# Side-chain chemistry at a minibinder's interface with a *Gordonia soli* helicase

An arginine on a loop of the target, a helicase from *Gordonia soli*, stood out in the starting complex, where it met two acidic side chains of an 80-residue helical minibinder. Nearby, a short target strand and the following loop carried three more arginines. All structures and effects on binding described here were computed, not measured.

Target sequence (possibly a single domain): MRELEARATEAALAGKRVAWFAPTLEIAARSLDEILDHLRASQVVRIRRSTSPRVEVIGGGSIAFASTRNPDAERGRSYDVACIDRADLIDEGRKRSIRFTVMAGEVHERRVAA

Starting binder: MLIALYERLVKLYAKSALSEEEARLMSRVMSSKKFREAVRRNSEDADRLLEALFRLLAEDDEDYKEKIMAKIEEEARKID

Structure prediction before any mutation:
């Protein structure tokens, strides 16, 4: 069941700003490639893989990829939706910091698969 | 219909900031009569080539762009 990727891509295609959080940048980079597998290439406007990784889609929406290890990289940014992959691996202090980043937005979490 | 995607690709290409090498490849492949005919037939080969062409226009990483350009060459050779 790949509900988190589907939620993120559906929100982005609806024009929303999505933030995808993973425990490390390496995991976030793999998640970016998995997100691309949920989209047709014609739906993707831009793929940025370096300092501020994100996928921009038609209609103005986007999915930004971030590590929970350095939440300061998201300071000053707002998102409509947050997706937190492997949420059970993230300490509560970092989760609170992420929640402040995604003010008034929706938050969706996924635990490590059994 | 692949023809609608091809027409959109042409518009995106016209506005794109590409290197000389990327622009030459895009121009050569997109102007191919065999490719345009395959698009009109909605062939699977044309669909795969269109996917790769769109991906090149979206990608910002030079290493990934090199891989995508190689994929475009490979898929273009499959078009009769």
């Amino acid at each position: 069941m790949r509900e988190l990727e589907a939620r993120a891509t559906e929100a982005a295609l609806a024009g929303k700003r999505v933030a995808w959080f993973a425990p490390t940048l390496e995991i976030a980079a793999r998640s970016l490639d998995e997100i691309l597998d949920h989209l047709r290439a014609s739906q993707v406007v831009r793929i940025r893989r370096s300092t501020s990784p994100r996928v921009e889609v038609i209609g103005g929406g986007s999915i930004a990829f971030a590590s929970t290890r350095n939440p300061d990289a998201e300071r000053g940014r707002s998102y409509d939706v947050a997706c937190i992959d492997r949420a059970d691996l993230i300490d509560e202090g970092r989760k609170r910091s992420i929640r402040f980043t995604v003010m008034a937005g929706e938050v969706h979490e996924r635990r490590v698969a059994a | 219909m692949l023809i609608a995607l091809y027409e959109r690709l042409v518009k995106l290409y016209a506005k794109s900031a590409l290197s000389e090498e990327e622009a030459r490849l895009m121009s050569r492949v997109m102007s191919s009569k065999k490719f345009r005919e395959a698009v009109r037939r909605n062939s699977e080969d044309a669909d795969r080539l269109l996917e790769a062409l769109f991906r090149l226009l979206a990608e910002d990483d030079e290493d990934y762009k090199e891989k995508i350009m190689a994929k475009i060459e490979e898929e273009a050779r499959k078009i009769d």

Every substitution was made in the binder, and each step was compared with the baseline, the best design up to that point.

## Step 1

Arg8→Lys, Glu51→Asn and Phe54→Leu came together. Arg8, in helix 1, had hydrogen-bonded to the backbone of target Ser42. In helix 4, Glu51 had engaged target Arg40 and Ala41, and Phe54 had rested against Ala41 and Ser42.

The variant was expected to be a much weaker binder and could not be placed reliably. Losing both a charge and an aromatic surface may have loosened this patch.

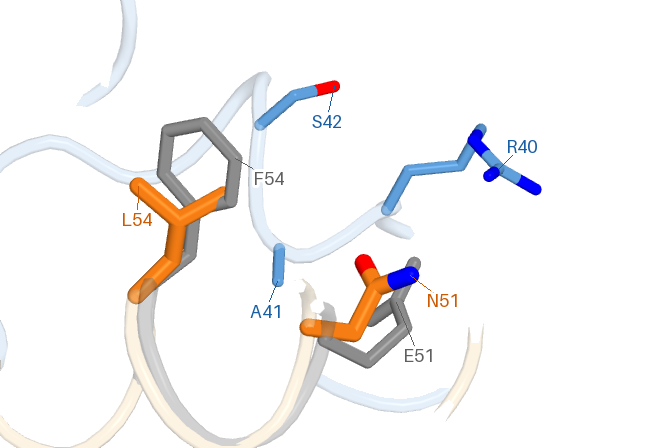
Glu51→Asn and Phe54→Leu near target Arg40, Ala41 and Ser42, with old side chains gray, new ones orange and target residues blue. Dashes in these pictures mark polar contacts in a single prediction; a bond that most other predictions lack is treated as absent in the text.

## Step 2

Leu5→Glu replaced a helix 1 residue that only grazed target Arg40 and Ser42. Asp60→Glu lengthened a loop residue that lay against target Arg48 and hydrogen-bonded to the backbones of Ile47 and Arg49.

This design was expected to be a stronger binder and became the baseline. Glu5 formed a salt bridge with target Arg40 and a hydrogen bond with Ser42. Glu60 kept the Ile47 backbone bond and exchanged the Arg49 bond for salt bridges with target Arg46 and Arg48, probably thanks to its extra methylene. Elsewhere, binder Arg55 settled against target Leu36 and Ala41, while Glu51 lost its salt bridge and hydrogen bond. Either glutamate could explain the gain.

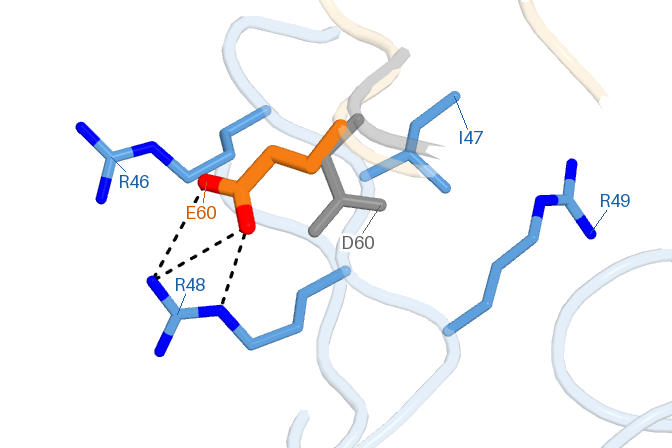
Asp60→Glu beside target Arg46, Ile47, Arg48 and Arg49.

## Step 3

Arg8→Tyr, Phe54→His and Glu59→His followed. Arg8 now only brushed target Ser42, Phe54 covered Ala41 and Ser42, and loop residue Glu59 touched target Ile47 and paired with Arg49.

A far weaker binder was predicted, with no dependable pose. Histidine, polar and mostly neutral, probably replaced neither the phenyl ring nor the carboxylate well.

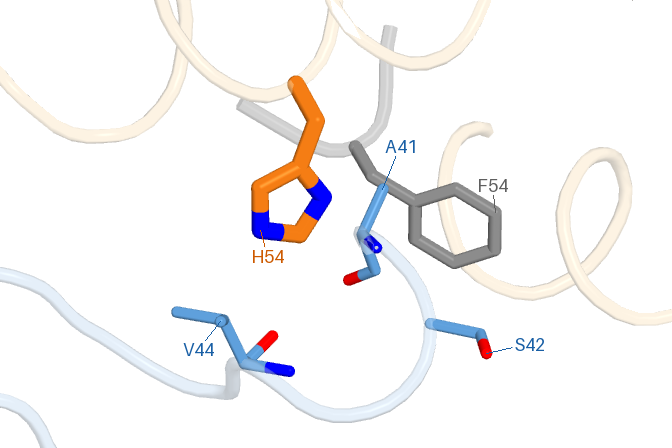
Phe54→His near target Ala41, Ser42 and Val44.

## Step 4

Glu5→Arg and Phe54→Ala altered two neighbours of target Ser42, which also contacted Arg40 and Ala41, respectively.

Binding was expected to be much weaker, and the placement was uncertain. Arginine plausibly repelled target Arg40, while alanine offered little packing surface.

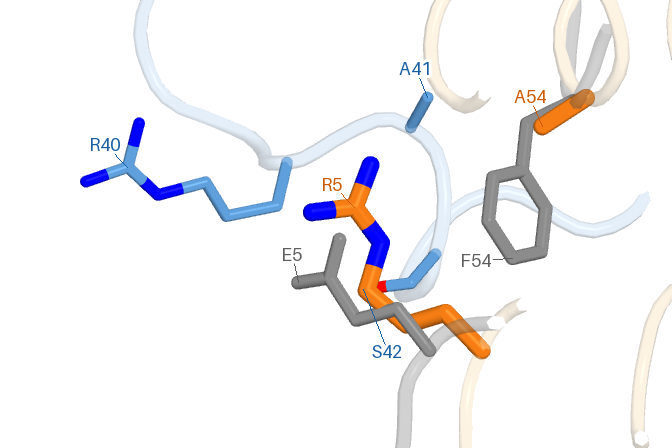
Glu5→Arg and Phe54→Ala beside target Arg40, Ala41 and Ser42.

## Step 5

Glu5→Gln, Glu59→Val and Glu60→Asp changed the glutamates that paired with target Arg40, Arg49, and both Arg46 and Arg48, respectively.

The result was expected to be a far weaker binder. No reliable complex emerged, perhaps because two charges were removed and a third lost reach.

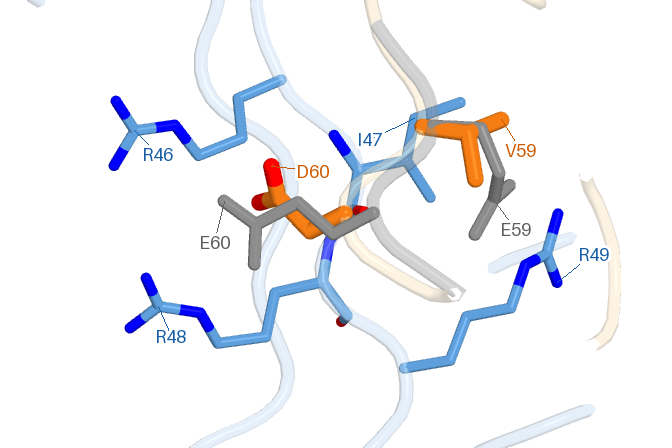
Glu60→Asp and Glu59→Val, overlaid on the earlier pose, with target Arg46 to Arg49.

## Step 6

Glu5→Asp shortened a partner of target Arg40. Ala58→Arg enlarged a helix 4 residue that nestled against target Val44, Arg46 and Ile47 and shared a backbone hydrogen bond with Ile47.

Predicted binding fell sharply, leaving no trustworthy pose. A long cation may have fitted poorly so close to the strand, although the shorter acid could also have contributed.

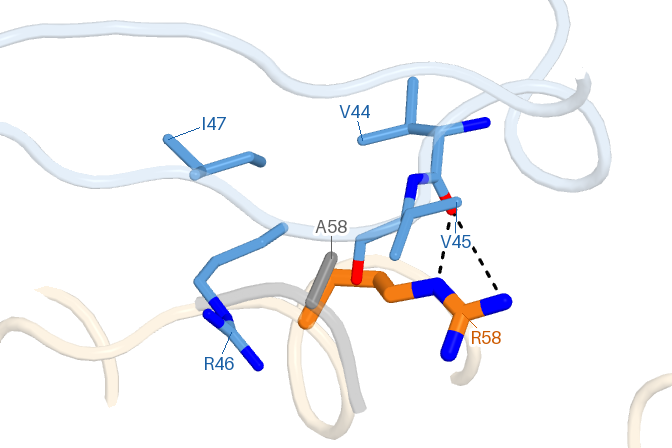
Ala58→Arg against target Val44, Val45, Arg46 and Ile47.

## Step 7

This step combined Arg8→Gly, Asp47→Glu and Ala58→Glu. Arg8 had skimmed target Ser42, binder Asp47 in helix 4 had paired with target Arg40, and Ala58 had adjoined the strand.

The expectation was a much weaker binder, of uncertain orientation. Even an acid may have been too bulky at position 58, and glycine can destabilize a helix.

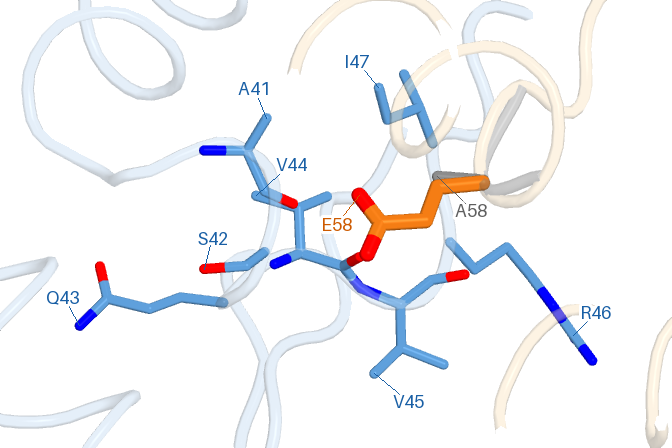
Ala58→Glu, overlaid on the earlier pose, with target Ala41 to Ile47.

## Step 8

Glu5→Ala and Glu59→Arg replaced salt-bridge partners of target Arg40 and Arg49.

The pair was expected to give a far weaker binder, and no convincing pose was found. Neither new residue could pair with arginine, and Arg59 probably added repulsion.

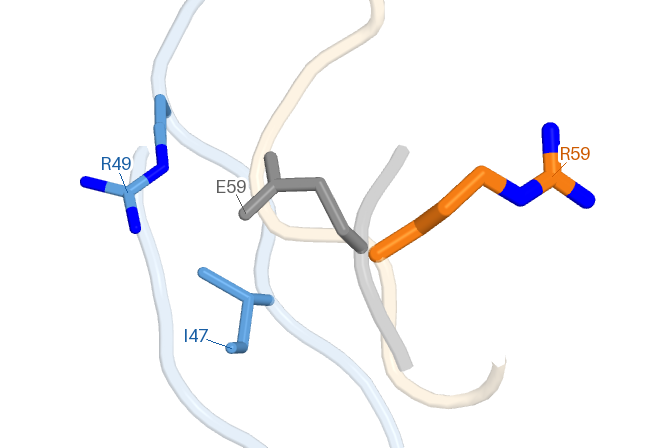
Glu59→Arg, overlaid on the earlier pose, with target Ile47 and Arg49.

## Step 9

Arg55→Leu, Ala58→Trp and Tyr64→Gln changed three packing residues. Arg55 in helix 4 had touched target Leu36 and Ala41, Ala58 the strand, and Tyr64 in helix 5 target Arg49.

Much weaker binding was predicted, without a well-defined complex. Crowding by tryptophan was a plausible cause, though it was not tested alone.

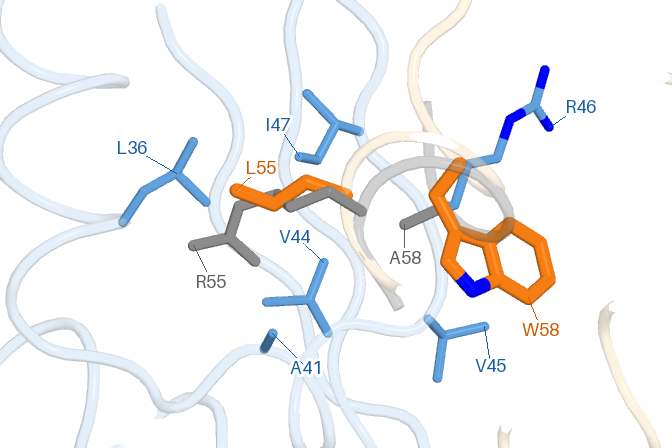
Ala58→Trp and Arg55→Leu near target Leu36, Ala41 and Val44 to Ile47.

## Step 10

Glu59→Lys and Glu60→Asp altered the loop that paired with target Arg46, Arg48 and Arg49.

This variant was expected to be a much weaker binder and had no reliable pose. Loop changes alone thus sufficed, presumably through reversed charge, reduced reach or both.

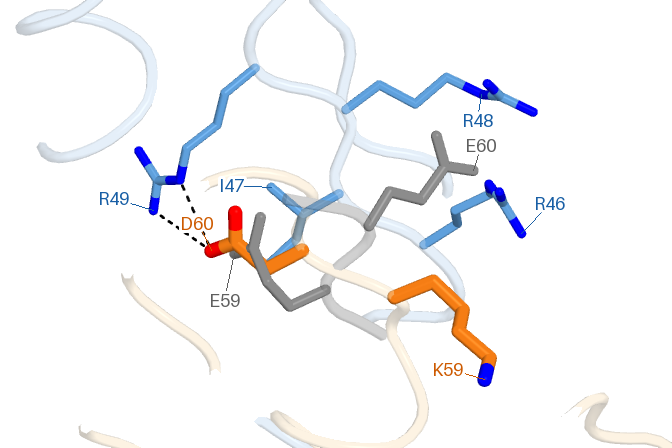
Glu60→Asp and Glu59→Lys beside target Arg46 to Arg49.

## Step 11

Glu5→Val, Ala58→Leu and Glu59→Lys affected contacts with target Arg40, the strand and Arg49, respectively.

Together they were expected to make a far weaker binder. Its position was unresolved, but two lost acids and added bulk beside the strand offered likely explanations.

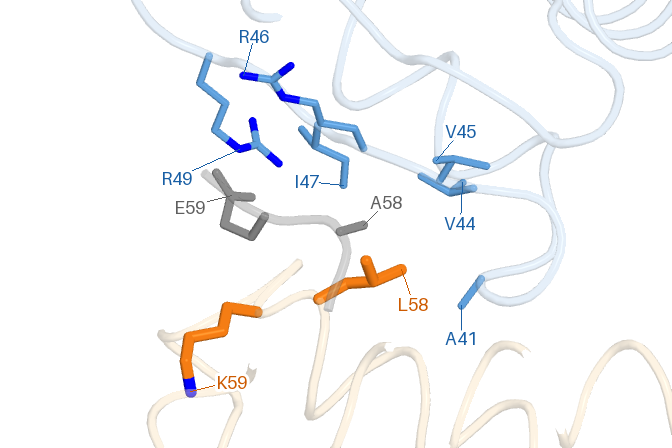
Ala58→Leu and Glu59→Lys near target Ala41, Val44 to Ile47, and Arg49.

## Step 12

Arg8→Gln replaced a marginal neighbour of target Ser42. Arg36→Gln in binder helix 3 and Glu66→Ala in helix 5 changed residues with no lasting target contact.

A stronger binder was expected, and all three substitutions entered the baseline. Gln8 hydrogen-bonded to the backbone of target Ser42, while the other two stayed out of contact. That bond may have helped, as may a lower net positive charge facing an arginine-rich site, but no single substitution could be credited.

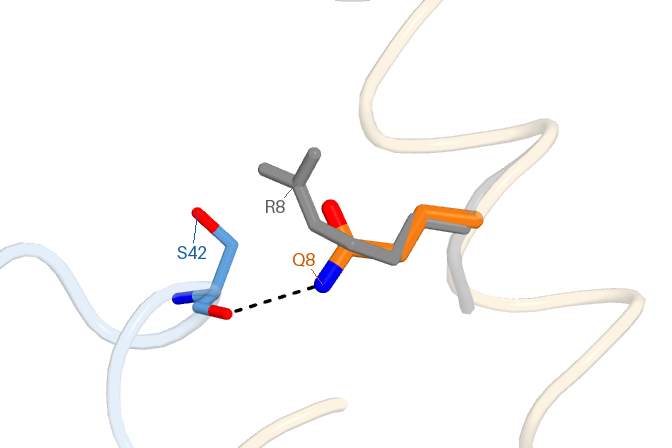
Arg8→Gln beside target Ser42.

## Step 13

Glu5→Lys, Glu59→Leu and Glu60→Leu replaced acids that between them engaged all four target arginines at the site.

The computed outcome was a much weaker binder with no credible placement. Leucine cannot form salt bridges, and lysine probably repelled target Arg40.

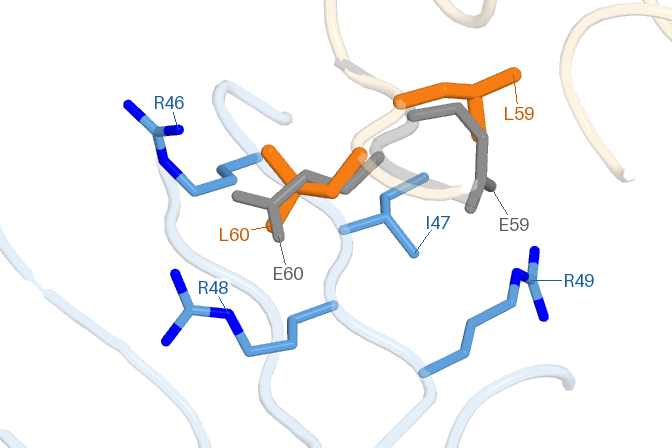
Glu60→Leu and Glu59→Leu, overlaid on the earlier pose, with target Arg46 to Arg49.

## Step 14

Ser31→Gly changed a helix 2 residue outside the interface, and Tyr64→Glu replaced the ring lying against target Arg49.

The design was expected to be a weaker binder. Glu64 still touched Arg49 but formed no salt bridge, suggesting that a broad aromatic face suited this position better. Glycine may also have loosened its helix.

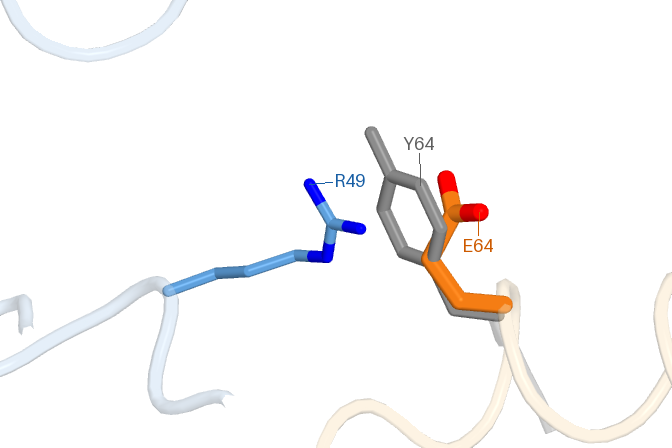
Tyr64→Glu beside target Arg49.

## Step 15

Val29→Ala, at a helix 2 position without steady target contact, accompanied Glu51→Asp, at a position touching target Ala41.

The variant was expected to bind about as well as the baseline, which was retained. Asp51 still met Ala41, so this modest contact apparently did not need glutamate's length.

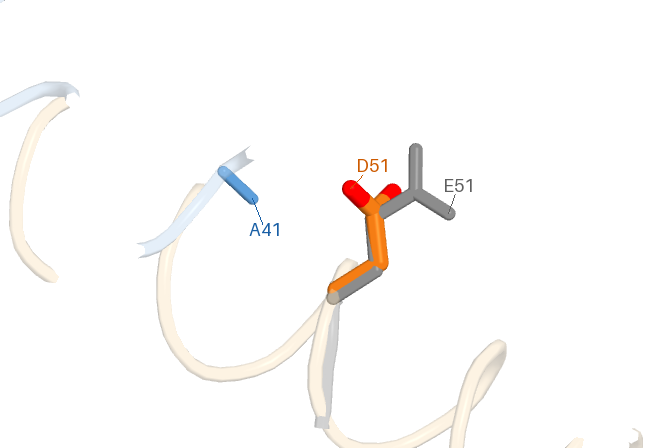
Glu51→Asp beside target Ala41.

## Step 16

Asp47→Glu, Ala58→Gly and Glu60→Gln altered, respectively, a partner of target Arg40, the methyl group against the strand, and the acid bridging target Arg46 and Arg48.

A far weaker binder was expected. Glu47 kept its salt bridge and both backbone bonds to target Ile47 survived, but Gly58 lost its packing and Gln60 both salt bridges. Backbone pairing evidently could not make up for those side-chain contacts.

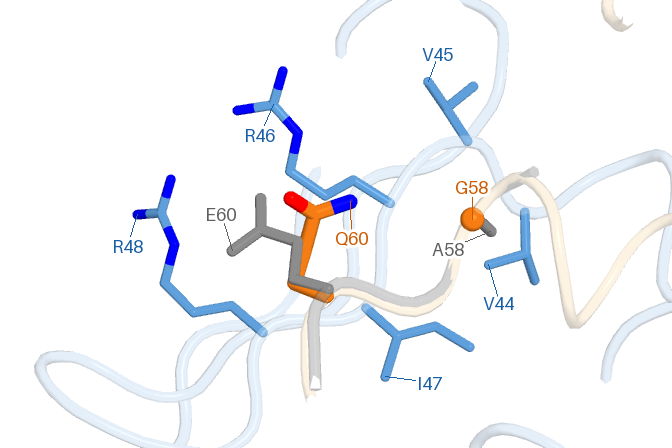
Glu60→Gln and Ala58→Gly along target Val44 to Arg48.

## Step 17

Ala17→Ser in a loop, Ala23→Ser in helix 2 and Lys33→Glu in helix 3 involved no residue in sustained contact with the target.

The variant was expected to be a much weaker binder and could not be positioned with confidence. The interface contacts did not explain this.

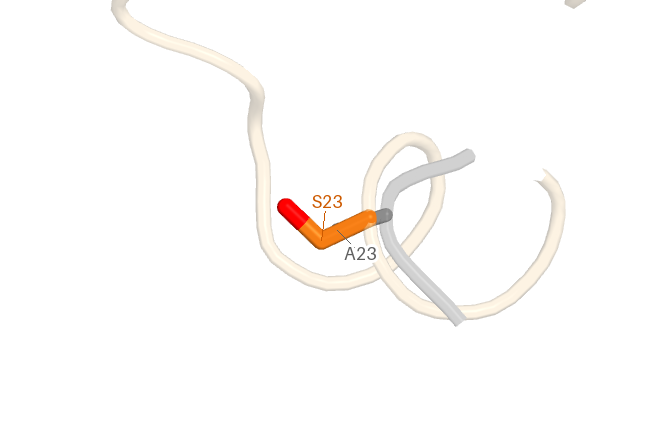
Ala23→Ser, overlaid on the earlier pose, with no target residue near enough to draw.

## Step 18

Leu12→Thr changed a helix 1 residue lacking regular target contact, while Tyr64→Glu again replaced a neighbour of target Arg49.

Weaker binding was predicted, although Glu64 remained against Arg49. The agreement with step 14 pointed to the lost ring, but each variant carried a second substitution.

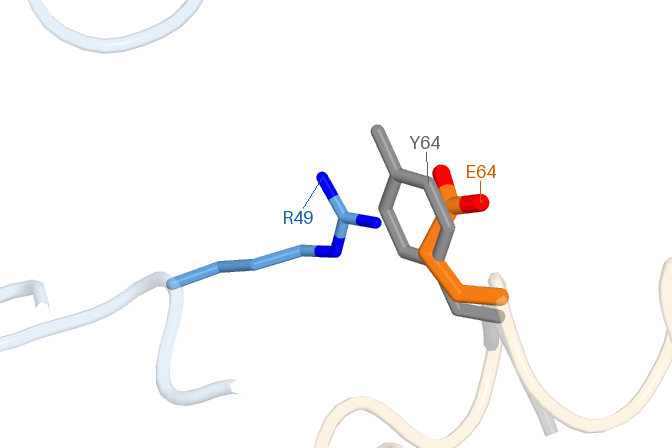
Tyr64→Glu next to target Arg49.

## Step 19

Glu5→Asp, Arg55→Ala and Glu59→Leu changed residues contacting target Arg40, Ala41 and Arg49, respectively.

This combination was expected to be a far weaker binder, with no settled pose. Aspartate may have fallen short of Arg40, and leucine offered Arg49 no countercharge.

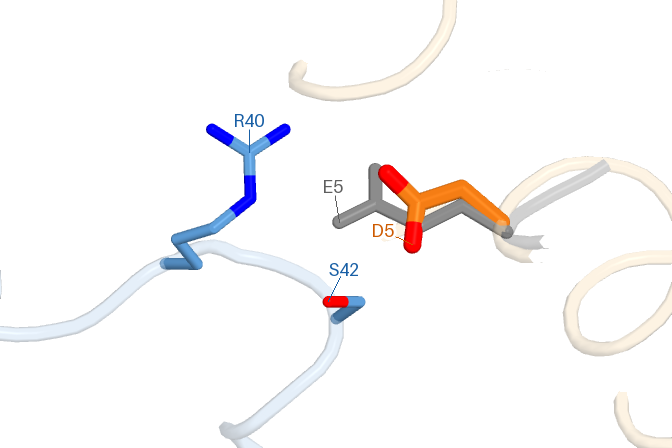
Glu5→Asp, overlaid on the earlier pose, with target Arg40 and Ser42.

## The final design and the target's preferences

The best design came from step 12 and carried Leu5→Glu, Arg8→Gln, Arg36→Gln, Asp60→Glu and Glu66→Ala. Its interface was modelled with confidence, and it was expected to be a much stronger binder than the starting design.

Final binder: MLIAEYEQLVKLYAKSALSEEEARLMSRVMSSKKFQEAVRRNSEDADRLLEALFRLLAEEDEDYKAKIMAKIEEEARKID

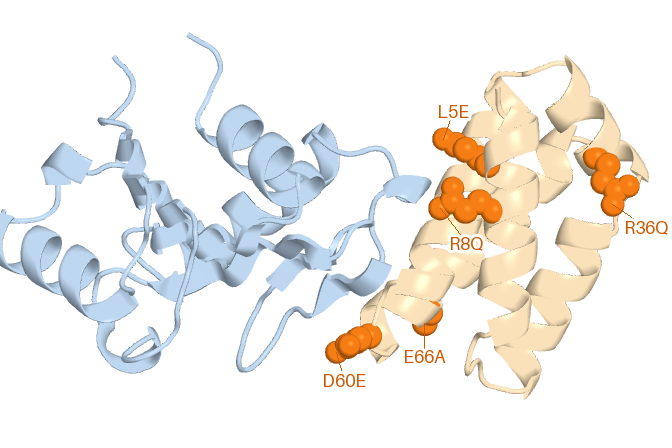
The final complex, with the target pale blue, the binder pale orange and side chains differing from the start as orange spheres.

The predictions favored binder acids facing the target's arginines: Glu5 and Asp47 at Arg40, Glu59 at Arg49, and Glu60 at Arg46 and Arg48. They also favored alanine at position 58, which supplied compact packing and, like Glu60, a backbone bond to target Ile47. Aromatic Phe54 covered target Ala41 and Ser42, Tyr64 lay against target Arg49, and neutral Gln8 bonded to the Ser42 backbone. Position 51 accepted either acid.

The predictions disfavored designs with neutral or positive residues in place of the glutamates at 5, 59 and 60, glycine or larger side chains at 58, or replacements for Phe54 and Tyr64. Because substitutions always came in groups, these preferences were firmer as a pattern than at any single position.